# Reshaping a minibinder against a Bacteroides leucine-rich repeat protein

The surface at issue was a patch of loops near the start of the target chain, a leucine-rich repeat domain-containing protein from Bacteroides. It mixed aromatic and aliphatic side chains with serines and lysines.

Target sequence: MIGCKYANCTGLSFLVFPKSLEYIGNYSFDGCSGLVNLYIGDNISYIGHCAFGHCANLEEVTLSENVASIQHNAFKESLNLRTIYCRSKNPPSVLEKHWHGSNKRSMNLYVPKGFSNRYKIQEGWRFFNIYEEDI

Starting minibinder, 70 residues: DAKELILILDIYEVDPERKEKIVSLFKSGGISDEELFEAVQEAQERAGGSDEAFVENLARLIAELAERRR

The two are predicted to dock like this:
Amino acid sequence: MIGCKYANCTGLSFLVFPKSLEYIGNYSFDGCSGLVNLYIGDNISYIGHCAFGHCANLEEVTLSENVASIQHNAFKESLNLRTIYCRSKNPPSVLEKHWHGSNKRSMNLYVPKGFSNRYKIQEGWRFFNIYEEDI
Amino acid sequence: DAKELILILDIYEVDPERKEKIVSLFKSGGISDEELFEAVQEAQERAGGSDEAFVENLARLIAELAERRR
Repeated sequence: MIGCKYANCTGLSFLVFPKSLEYIGNYSFDGCSGLVNLYIGDNISYIGHCAFGHCANLEEVTLSENVASIQHNAFKESLNLRTIYCRSKNPPSVLEKHWHGSNKRSMNLYVPKGFSNRYKIQEGWRFFNIYEEDI
Repeated sequence: DAKELILILDIYEVDPERKEKIVSLFKSGGISDEELFEAVQEAQERAGGSDEAFVENLARLIAELAERRR
């Protein structure tokens, strides 16, 4: 059981994910305002609805190379989120066309060298400020 | 505080009896959040991507810290 188990953990300052974990459930870490930097584990392919919603102090997220699907509102109301490192060569499927919770300043997206063009044409990603990084 | 340790052990699906033992050592040892963070990072570095090795390393490091406090 993964949904809502850890919601509103305001004192939670860091997360580590086992290699065996392949998905993060709906609302799993909703309201975890202690998180500032988030590294999504290497084998996680799916991030559920509102999984990191209302993470008010979250600034940076690193998505693994295996991430394939990000559900609606995964980062809803994470108003300080400014930077995403997406280590996947292929843009994950994102159900929300516009990222919720981000401030209106431009959001930065870093992707692997040679693959930014895939993101620039992909729904849900193409409106980021997209850079290539050796990640 | 044991909340972060409990969360980590839950996410790694550590057996309840083993989890209780590790958490008890953590509490009795007066281990700080900073010490836990460092132990988690060392356990992760040594694990080589093995979840079982991570849990074993973390348990050992917590026991060592608790022993120092006696």

Every structure and outcome described here came from a model's prediction, and none from an experiment. Each design added replacements to the best design so far. Target residues are always identified as the target's; all others belong to the binder.

## Design 1: Glu4 to Asn, Phe37 to Gln

With Glu4 to Asn in helix 1 and Phe37 to Gln in helix 3, predicted binding rose. The starting binder had no reliable placement on the target. Now Asn4 lay against the target's Leu12 and Phe14 and hydrogen-bonded to the backbone and side chain of its Ser13, while Gln37 also met target Phe14. An amide can both donate and accept hydrogen bonds, which may suit this loop, though neither replacement was tested alone. Both were kept.

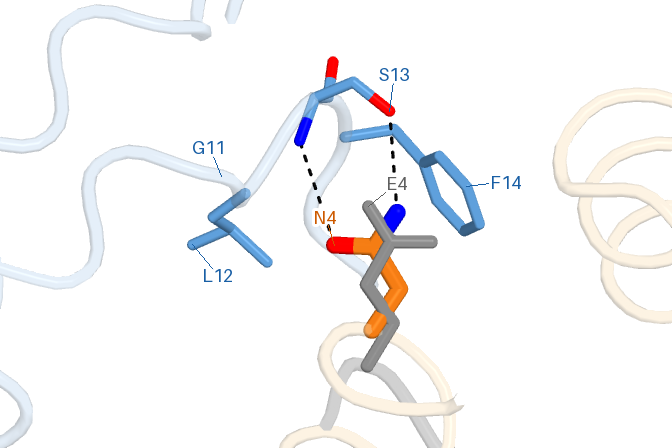
Glu4 to Asn, with the old side chain gray, the new one orange, and target Gly11, Leu12, Ser13 and Phe14 blue. Here and below, any dashes link polar atoms that lie close in one sampled model; some don't hold up in repeat predictions, and the text doesn't count them.

## Design 2: Tyr12 to Leu, Gly49 to Tyr

Next came Tyr12 to Leu in helix 1 and Gly49 to Tyr in a loop, giving a looser predicted binder than the best design so far. Tyr12 had rested on the target's Val16, Phe17 and Pro18, while Gly49 only grazed its Lys19. The variant could not be placed reliably and was dropped. Either the lost ring or the bulkier loop could have been responsible.

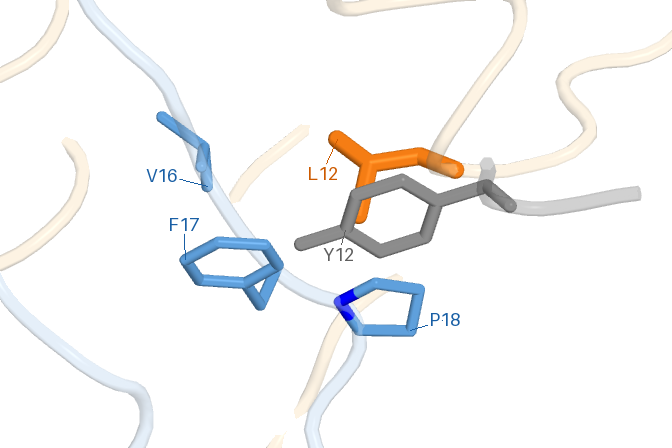
Tyr12 to Leu beside target Val16, Phe17 and Pro18.

## Design 3: Ile8 to Gln, Asp51 to Gly

The variant carrying Ile8 to Gln in helix 1 and Asp51 to Gly in helix 4 was predicted to bind less tightly. Ile8 had covered the target's Phe14 and Val16. Asp51 had touched the target's Pro18 and Lys19, hydrogen-bonding to its Lys19 and Ser20. No dependable complex emerged, perhaps because a hydrophobic contact and a polar anchor were disturbed together. Neither replacement was kept.

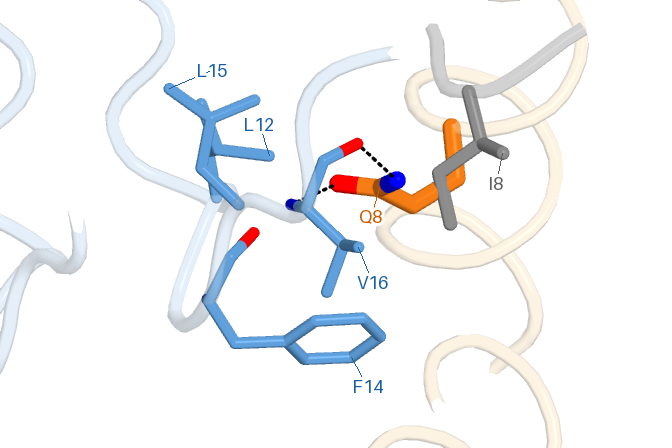
Ile8 to Gln near target Leu12, Phe14, Leu15 and Val16.

## Design 4: Tyr12 to Thr

Following Tyr12 to Thr alone, modelled binding weakened, and the binder's placement became uncertain. Threonine retains a hydroxyl but is short and branched, so it probably could not span the target's Val16, Phe17 and Pro18 as the ring had. Tyr12 stayed.

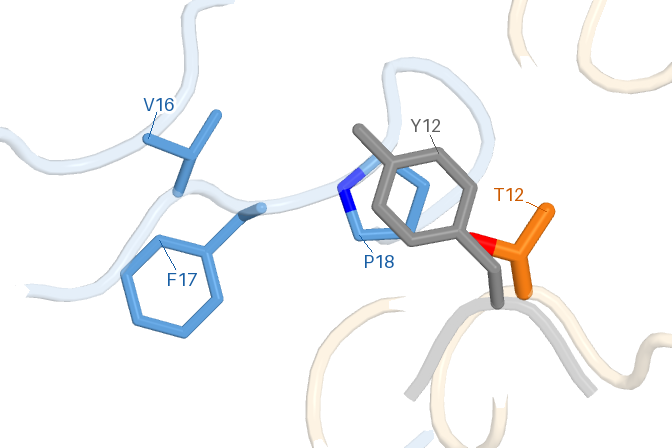
Tyr12 to Thr beside target Val16, Phe17 and Pro18.

## Design 5: Ile8 to Leu, Ile11 to Phe

With Ile8 to Leu and Ile11 to Phe in helix 1, predicted binding fell. Ile8 had met the target's Phe14 and Val16, and Ile11 its Tyr6 and Pro18. Both replacements were hydrophobic, suggesting that shape mattered too, but there was no trustworthy complex to inspect. Both were discarded.

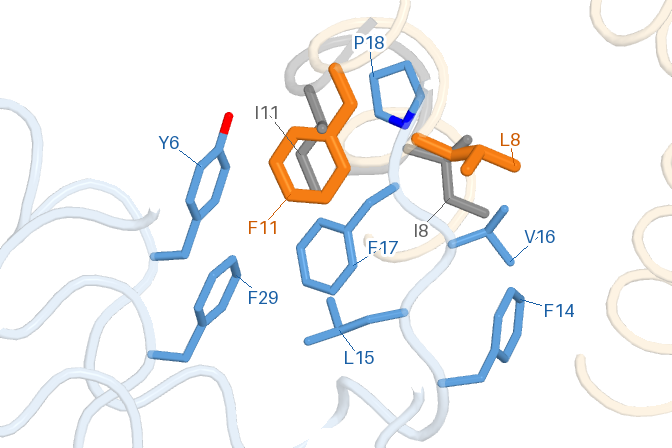
Ile11 to Phe and Ile8 to Leu among target Tyr6, Phe14, Val16 and Pro18.

## Design 6: Asn4 to Met, Leu7 to Ile

This design paired Asn4 to Met with Leu7 to Ile in helix 1, and its predicted binding roughly matched the best design so far. Met4 still touched the target's Leu12 and Phe14 but lost the hydrogen bonds to its Ser13. Ile7 kept the target's Tyr6 and Leu12 and also reached its Cys9. Nonpolar contact may have offset the polar loss. Design 1 remained in place.

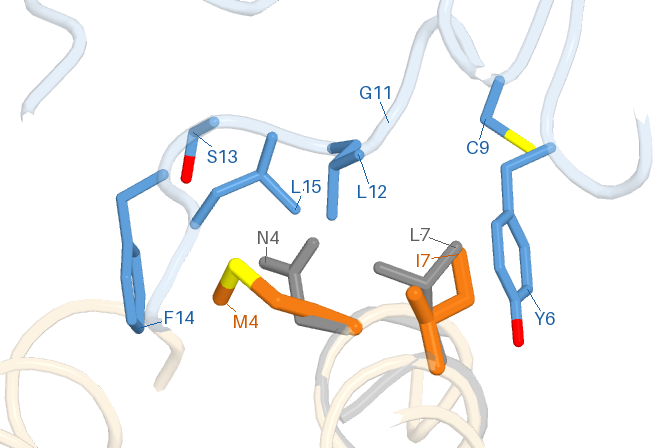
Asn4 to Met and Leu7 to Ile near target Tyr6, Cys9, Leu12, Ser13 and Phe14.

## Design 7: Asn4 to Gln, Ile11 to Leu

The variant with Asn4 to Gln and Ile11 to Leu was expected to bind about as tightly as the best design so far. The longer amide hydrogen-bonded to the backbone of target Ser13 and Phe14, giving up the serine's side chain. Leu11 held target Tyr6 but lost its Pro18, and the binder's Leu36 left target Phe14. Gains and losses apparently balanced, and the pair was not adopted.

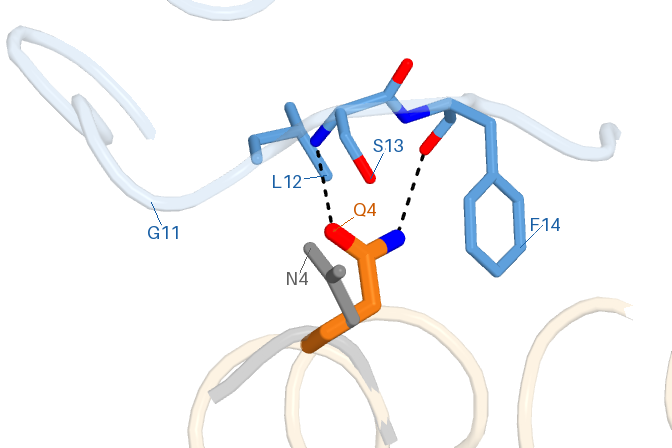
Asn4 to Gln beside target Leu12, Ser13 and Phe14.

## Design 8: Ile11 to Pro, Phe54 to Tyr

Following Ile11 to Pro, together with Phe54 to Tyr in helix 4, computed binding weakened sharply. Ile11 had sat against the target's Tyr6 and Pro18, whereas Phe54 only brushed its Val16. Proline lacks the backbone NH that a helix needs, so distortion of helix 1 was a plausible cause, though the variant gave no reliable pose. Both were dropped.

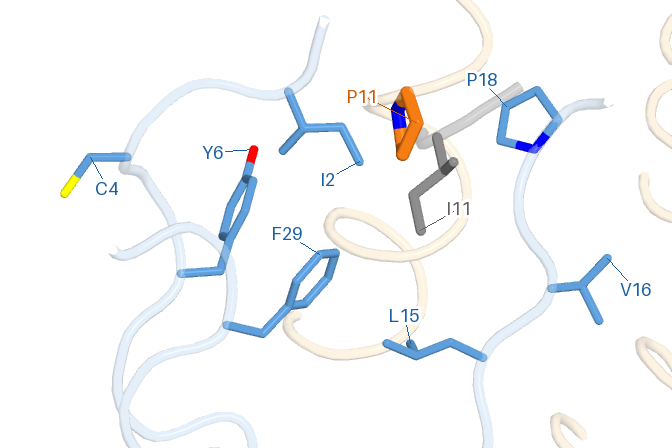
Ile11 to Pro near target Ile2, Tyr6, Pro18 and Phe29.

## Design 9: Ile11 to Leu, Tyr12 to Phe

With Ile11 to Leu and Tyr12 to Phe in place, predicted binding rose. Leu11 met the target's Tyr6 and Pro18, and Phe12 its Val16, Phe17 and Pro18, just as their predecessors had, while the binder's Gln44 lost target Val16. These contacts did not explain the gain, but the tyrosine hydroxyl appeared dispensable on this nonpolar stretch. Both replacements were carried forward.

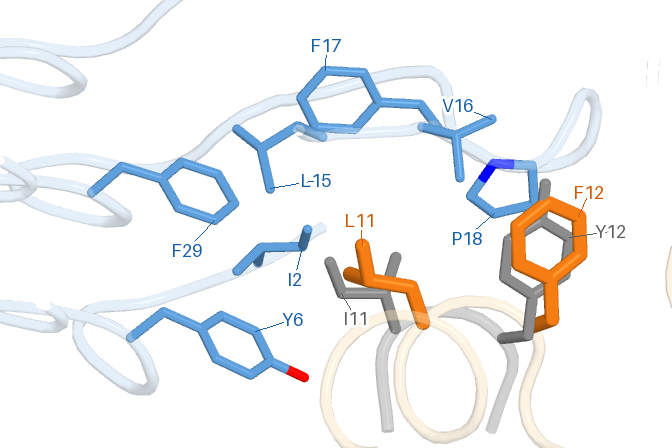
Ile11 to Leu and Tyr12 to Phe with target Tyr6, Val16, Phe17 and Pro18.

## Design 10: Asn4 to Ser, Phe12 to Met

Here the replacements were Asn4 to Ser and Phe12 to Met, and the result was a looser predicted binder than the best design so far. Its position on the target was unresolved. Serine may have been too short to reproduce Asn4's hydrogen bonds to target Ser13, or flexible methionine a poor substitute for a ring against the target's Val16, Phe17 and Pro18. Neither was retained.

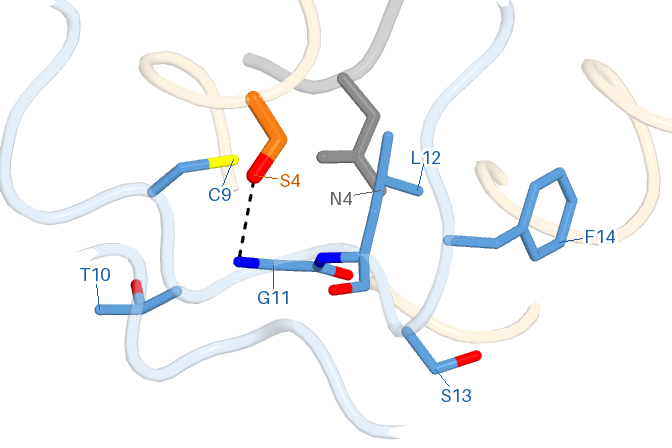
Asn4 to Ser beside target Leu12, Ser13 and Phe14.

## Design 11: Asp33 to Asn

The Asp33 to Asn variant, altered in helix 3, was predicted to bind more tightly. Asp33 had merely skimmed target Phe14, but Asn33 hydrogen-bonded to target Ser13. Elsewhere, Asn4 gained a hydrogen bond to the backbone of target Phe14, and Leu7 lost target Leu15. A neutral amide probably suited this uncharged loop better than a carboxylate, which is costly to remove from water. Asn33 was kept.

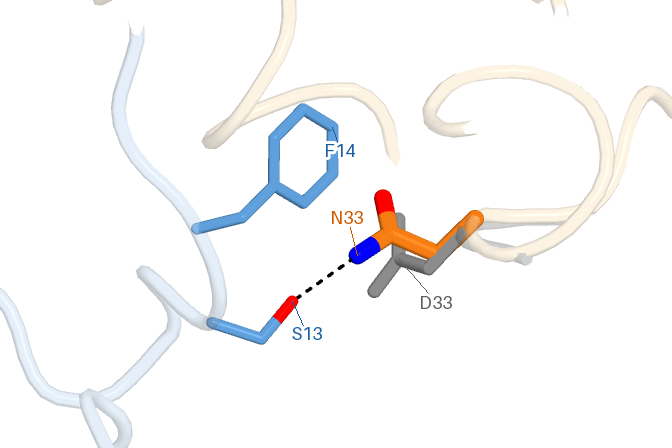
Asp33 to Asn beside target Ser13 and Phe14.

## Design 12: Asp10 to Glu, Leu11 to Phe

Following Asp10 to Glu and Leu11 to Phe in helix 1, modelled binding became far weaker. Asp10 had leaned on target Tyr6; Glu10 hydrogen-bonded to it and formed a salt bridge with target Lys5. Leu11 by then touched the target's Ile2 and Tyr6, and Phe11 added its Leu15, Phe17, Pro18 and Phe29, while the binder's Leu7 lost target Phe29. The richer contacts did not explain the decline, although strain from the larger ring was one possibility. The pair was discarded.

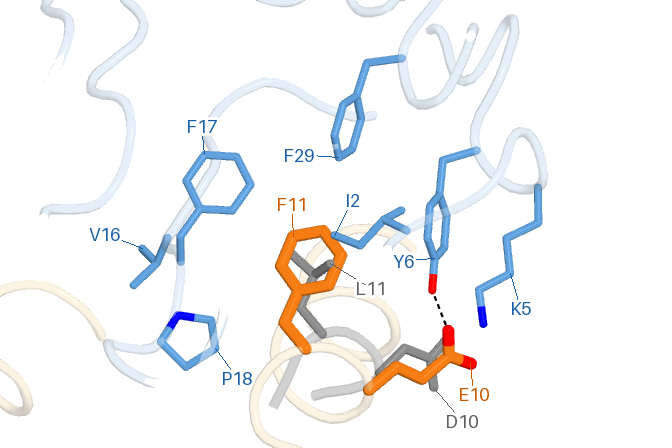
Leu11 to Phe and Asp10 to Glu among target Ile2, Lys5, Tyr6, Pro18 and Phe29.

## Design 13: Leu11 to Glu, Phe54 to His

With Leu11 to Glu and Phe54 to His in place, predicted binding fell steeply. No convincing complex emerged. Leu11 had lain against the target's Ile2 and Tyr6, where burying a charge would probably be costly. Phe54 had only slight contact with target Val16, but its replacement could also have contributed. Both were dropped.

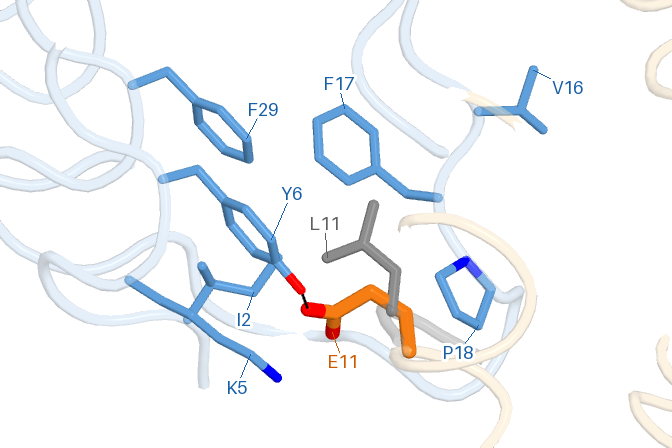
Leu11 to Glu near target Ile2, Lys5, Tyr6 and Pro18.

## Design 14: Asn4 to Lys, Asp51 to Gly

This design combined Asn4 to Lys with Asp51 to Gly, yielding a far looser predicted binder than the best design so far. It removed the side chains that hydrogen-bonded to the target's Ser13 and Phe14 and to its Lys19 and Ser20. Losing both anchors may explain why the binder could no longer be placed reliably. Asn4 and Asp51 stayed.

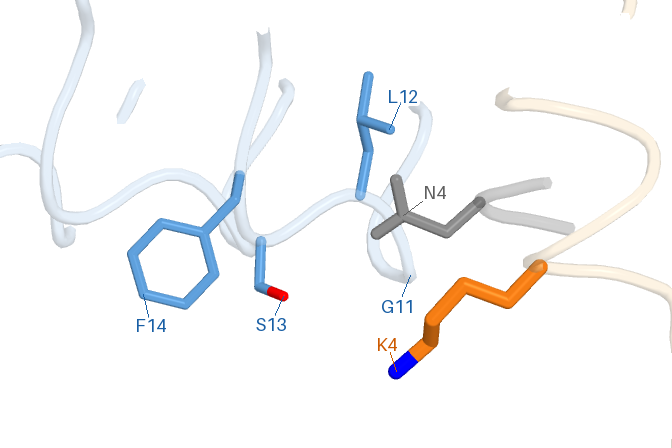
Asn4 to Lys beside target Leu12, Ser13 and Phe14.

## Design 15: Leu7 to Val, Gly49 to Asp

The variant with Leu7 to Val and Gly49 to Asp was computed to bind more tightly. The smaller Val7 kept the target's Tyr6 and Leu12 but no longer reached its Phe29. Asp49, like the glycine, scarcely touched target Lys19. An easier fit or longer-range attraction to that lysine might have helped, but the contacts left the cause open. Both were carried forward.

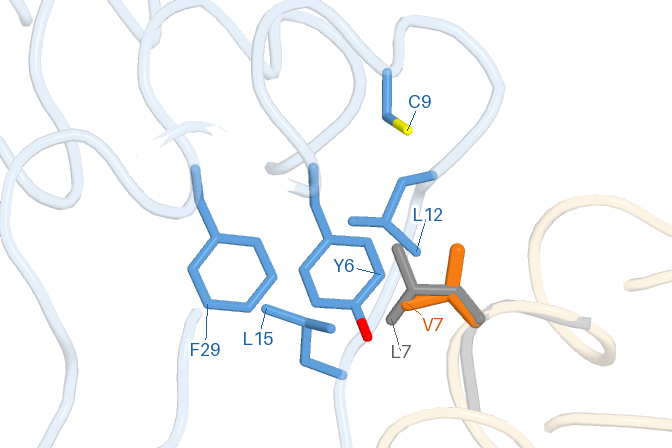
Leu7 to Val among target Tyr6, Leu12 and Phe29.

## Design 16: Val7 to Lys, Asn33 to Thr

Following Val7 to Lys and Asn33 to Thr, the binder was expected to bind much less tightly. Lys7 still met the target's Tyr6 and Leu12, but brought a charge to a largely nonpolar spot. Thr33 lost the hydrogen bond to target Ser13, only grazing that residue and target Phe14. Either change could have been costly, and neither was kept.

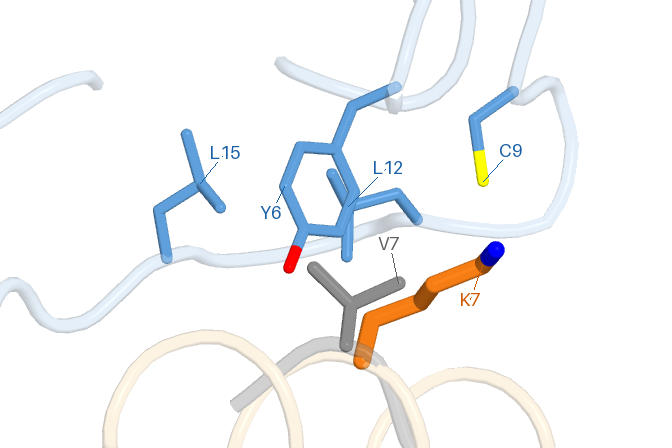
Val7 to Lys near target Tyr6, Cys9, Leu12 and Leu15.

## Design 17: Leu11 to Ile, Phe12 to Ile

With Leu11 to Ile and Phe12 to Ile in place, predicted binding fell sharply. Leu11 at this stage touched only the target's Tyr6, and Ile11 added its Ile2, Pro18 and Phe29. Ile12 kept the target's Pro18 but lost its Val16 and Phe17. Since design 1 had accommodated Ile11, the missing ring seemed the likelier cause, though it was not isolated. Both were discarded.

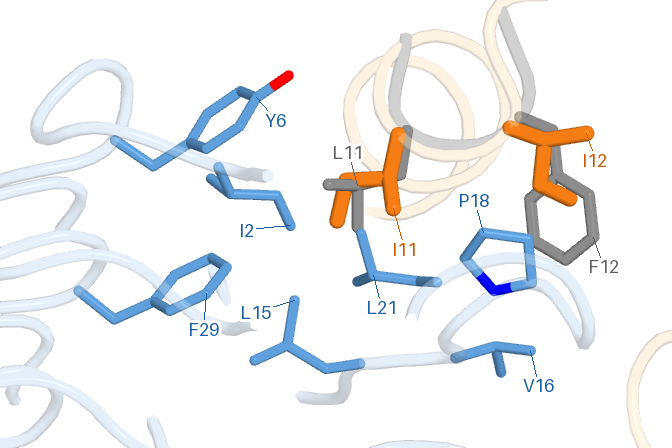
Leu11 to Ile and Phe12 to Ile with target Ile2, Tyr6, Val16, Pro18 and Phe29.

## Design 18: Val40 to Ala

The sole replacement was Val40 to Ala in helix 3, and it gave a tighter predicted binder than the best design so far. Val40 had touched the target's Phe14 and Val16; Ala40 kept only the former. The binder's Ile8 and Gln44, the latter having regained its contact, also lost target Val16. Lost contacts did not explain the gain, but alanine favors helices and may have eased crowding. It was kept.

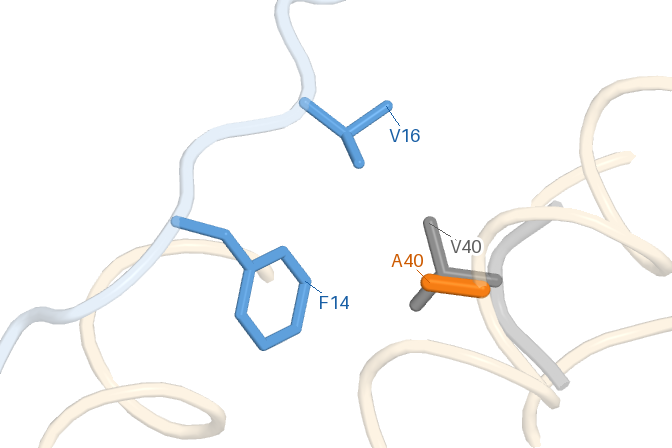
Val40 to Ala beside target Phe14 and Val16.

## The resulting binder

Design 18 was the best overall, with a confidently modelled interface and far stronger predicted binding than the start. It carried Glu4 to Asn, Leu7 to Val, Ile11 to Leu, Tyr12 to Phe, Asp33 to Asn, Phe37 to Gln, Val40 to Ala and Gly49 to Asp.

Final sequence: DAKNLIVILDLFEVDPERKEKIVSLFKSGGISNEELQEAAQEAQERAGDSDEAFVENLARLIAELAERRR

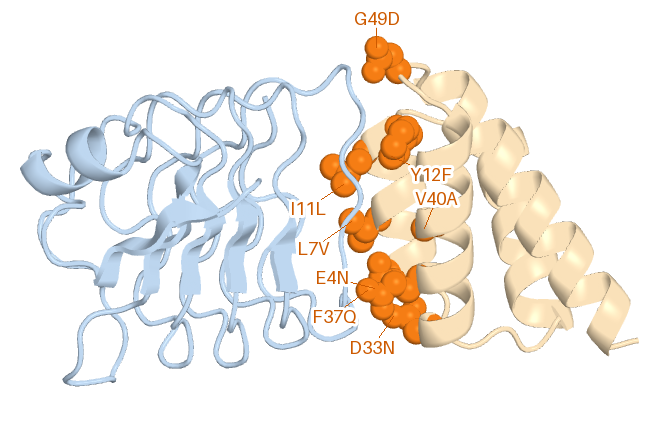
The whole final complex, with the target pale blue, the binder pale orange and side chains that differ from the start as orange spheres.

## What this target wants from a binder

The predictions favored a closely fitted hydrophobic face on helix 1: Val7 against the target's Tyr6 and Leu12, Ile8 against its Phe14, Leu11 against its Ile2 and Tyr6, and Phe12 across its Val16, Phe17 and Pro18. Every design without an aromatic ring at binder position 12 fared worse, although only threonine was tried alone. On helix 3, Leu36, Gln37 and a small Ala40 gathered around target Phe14, while Phe54 on helix 4 met target Val16.

They also favored polar anchors: Asn4 and Asn33 at target Ser13, and Asp51 at the target's Lys19 and Ser20. Position 4 had some latitude, since designs containing glutamine or methionine there held level. Only Asn33 and Ala40 were shown to help individually.

The predictions argued against proline, glutamate or phenylalanine at position 11, lysine at 4 or 7, serine at 4, threonine at 33, and replacing Ile8 or Asp51, with the caution that all these came in paired replacements. They gave no reason to pursue extra contacts for their own sake, since trimming a side chain sometimes served better than enlarging one.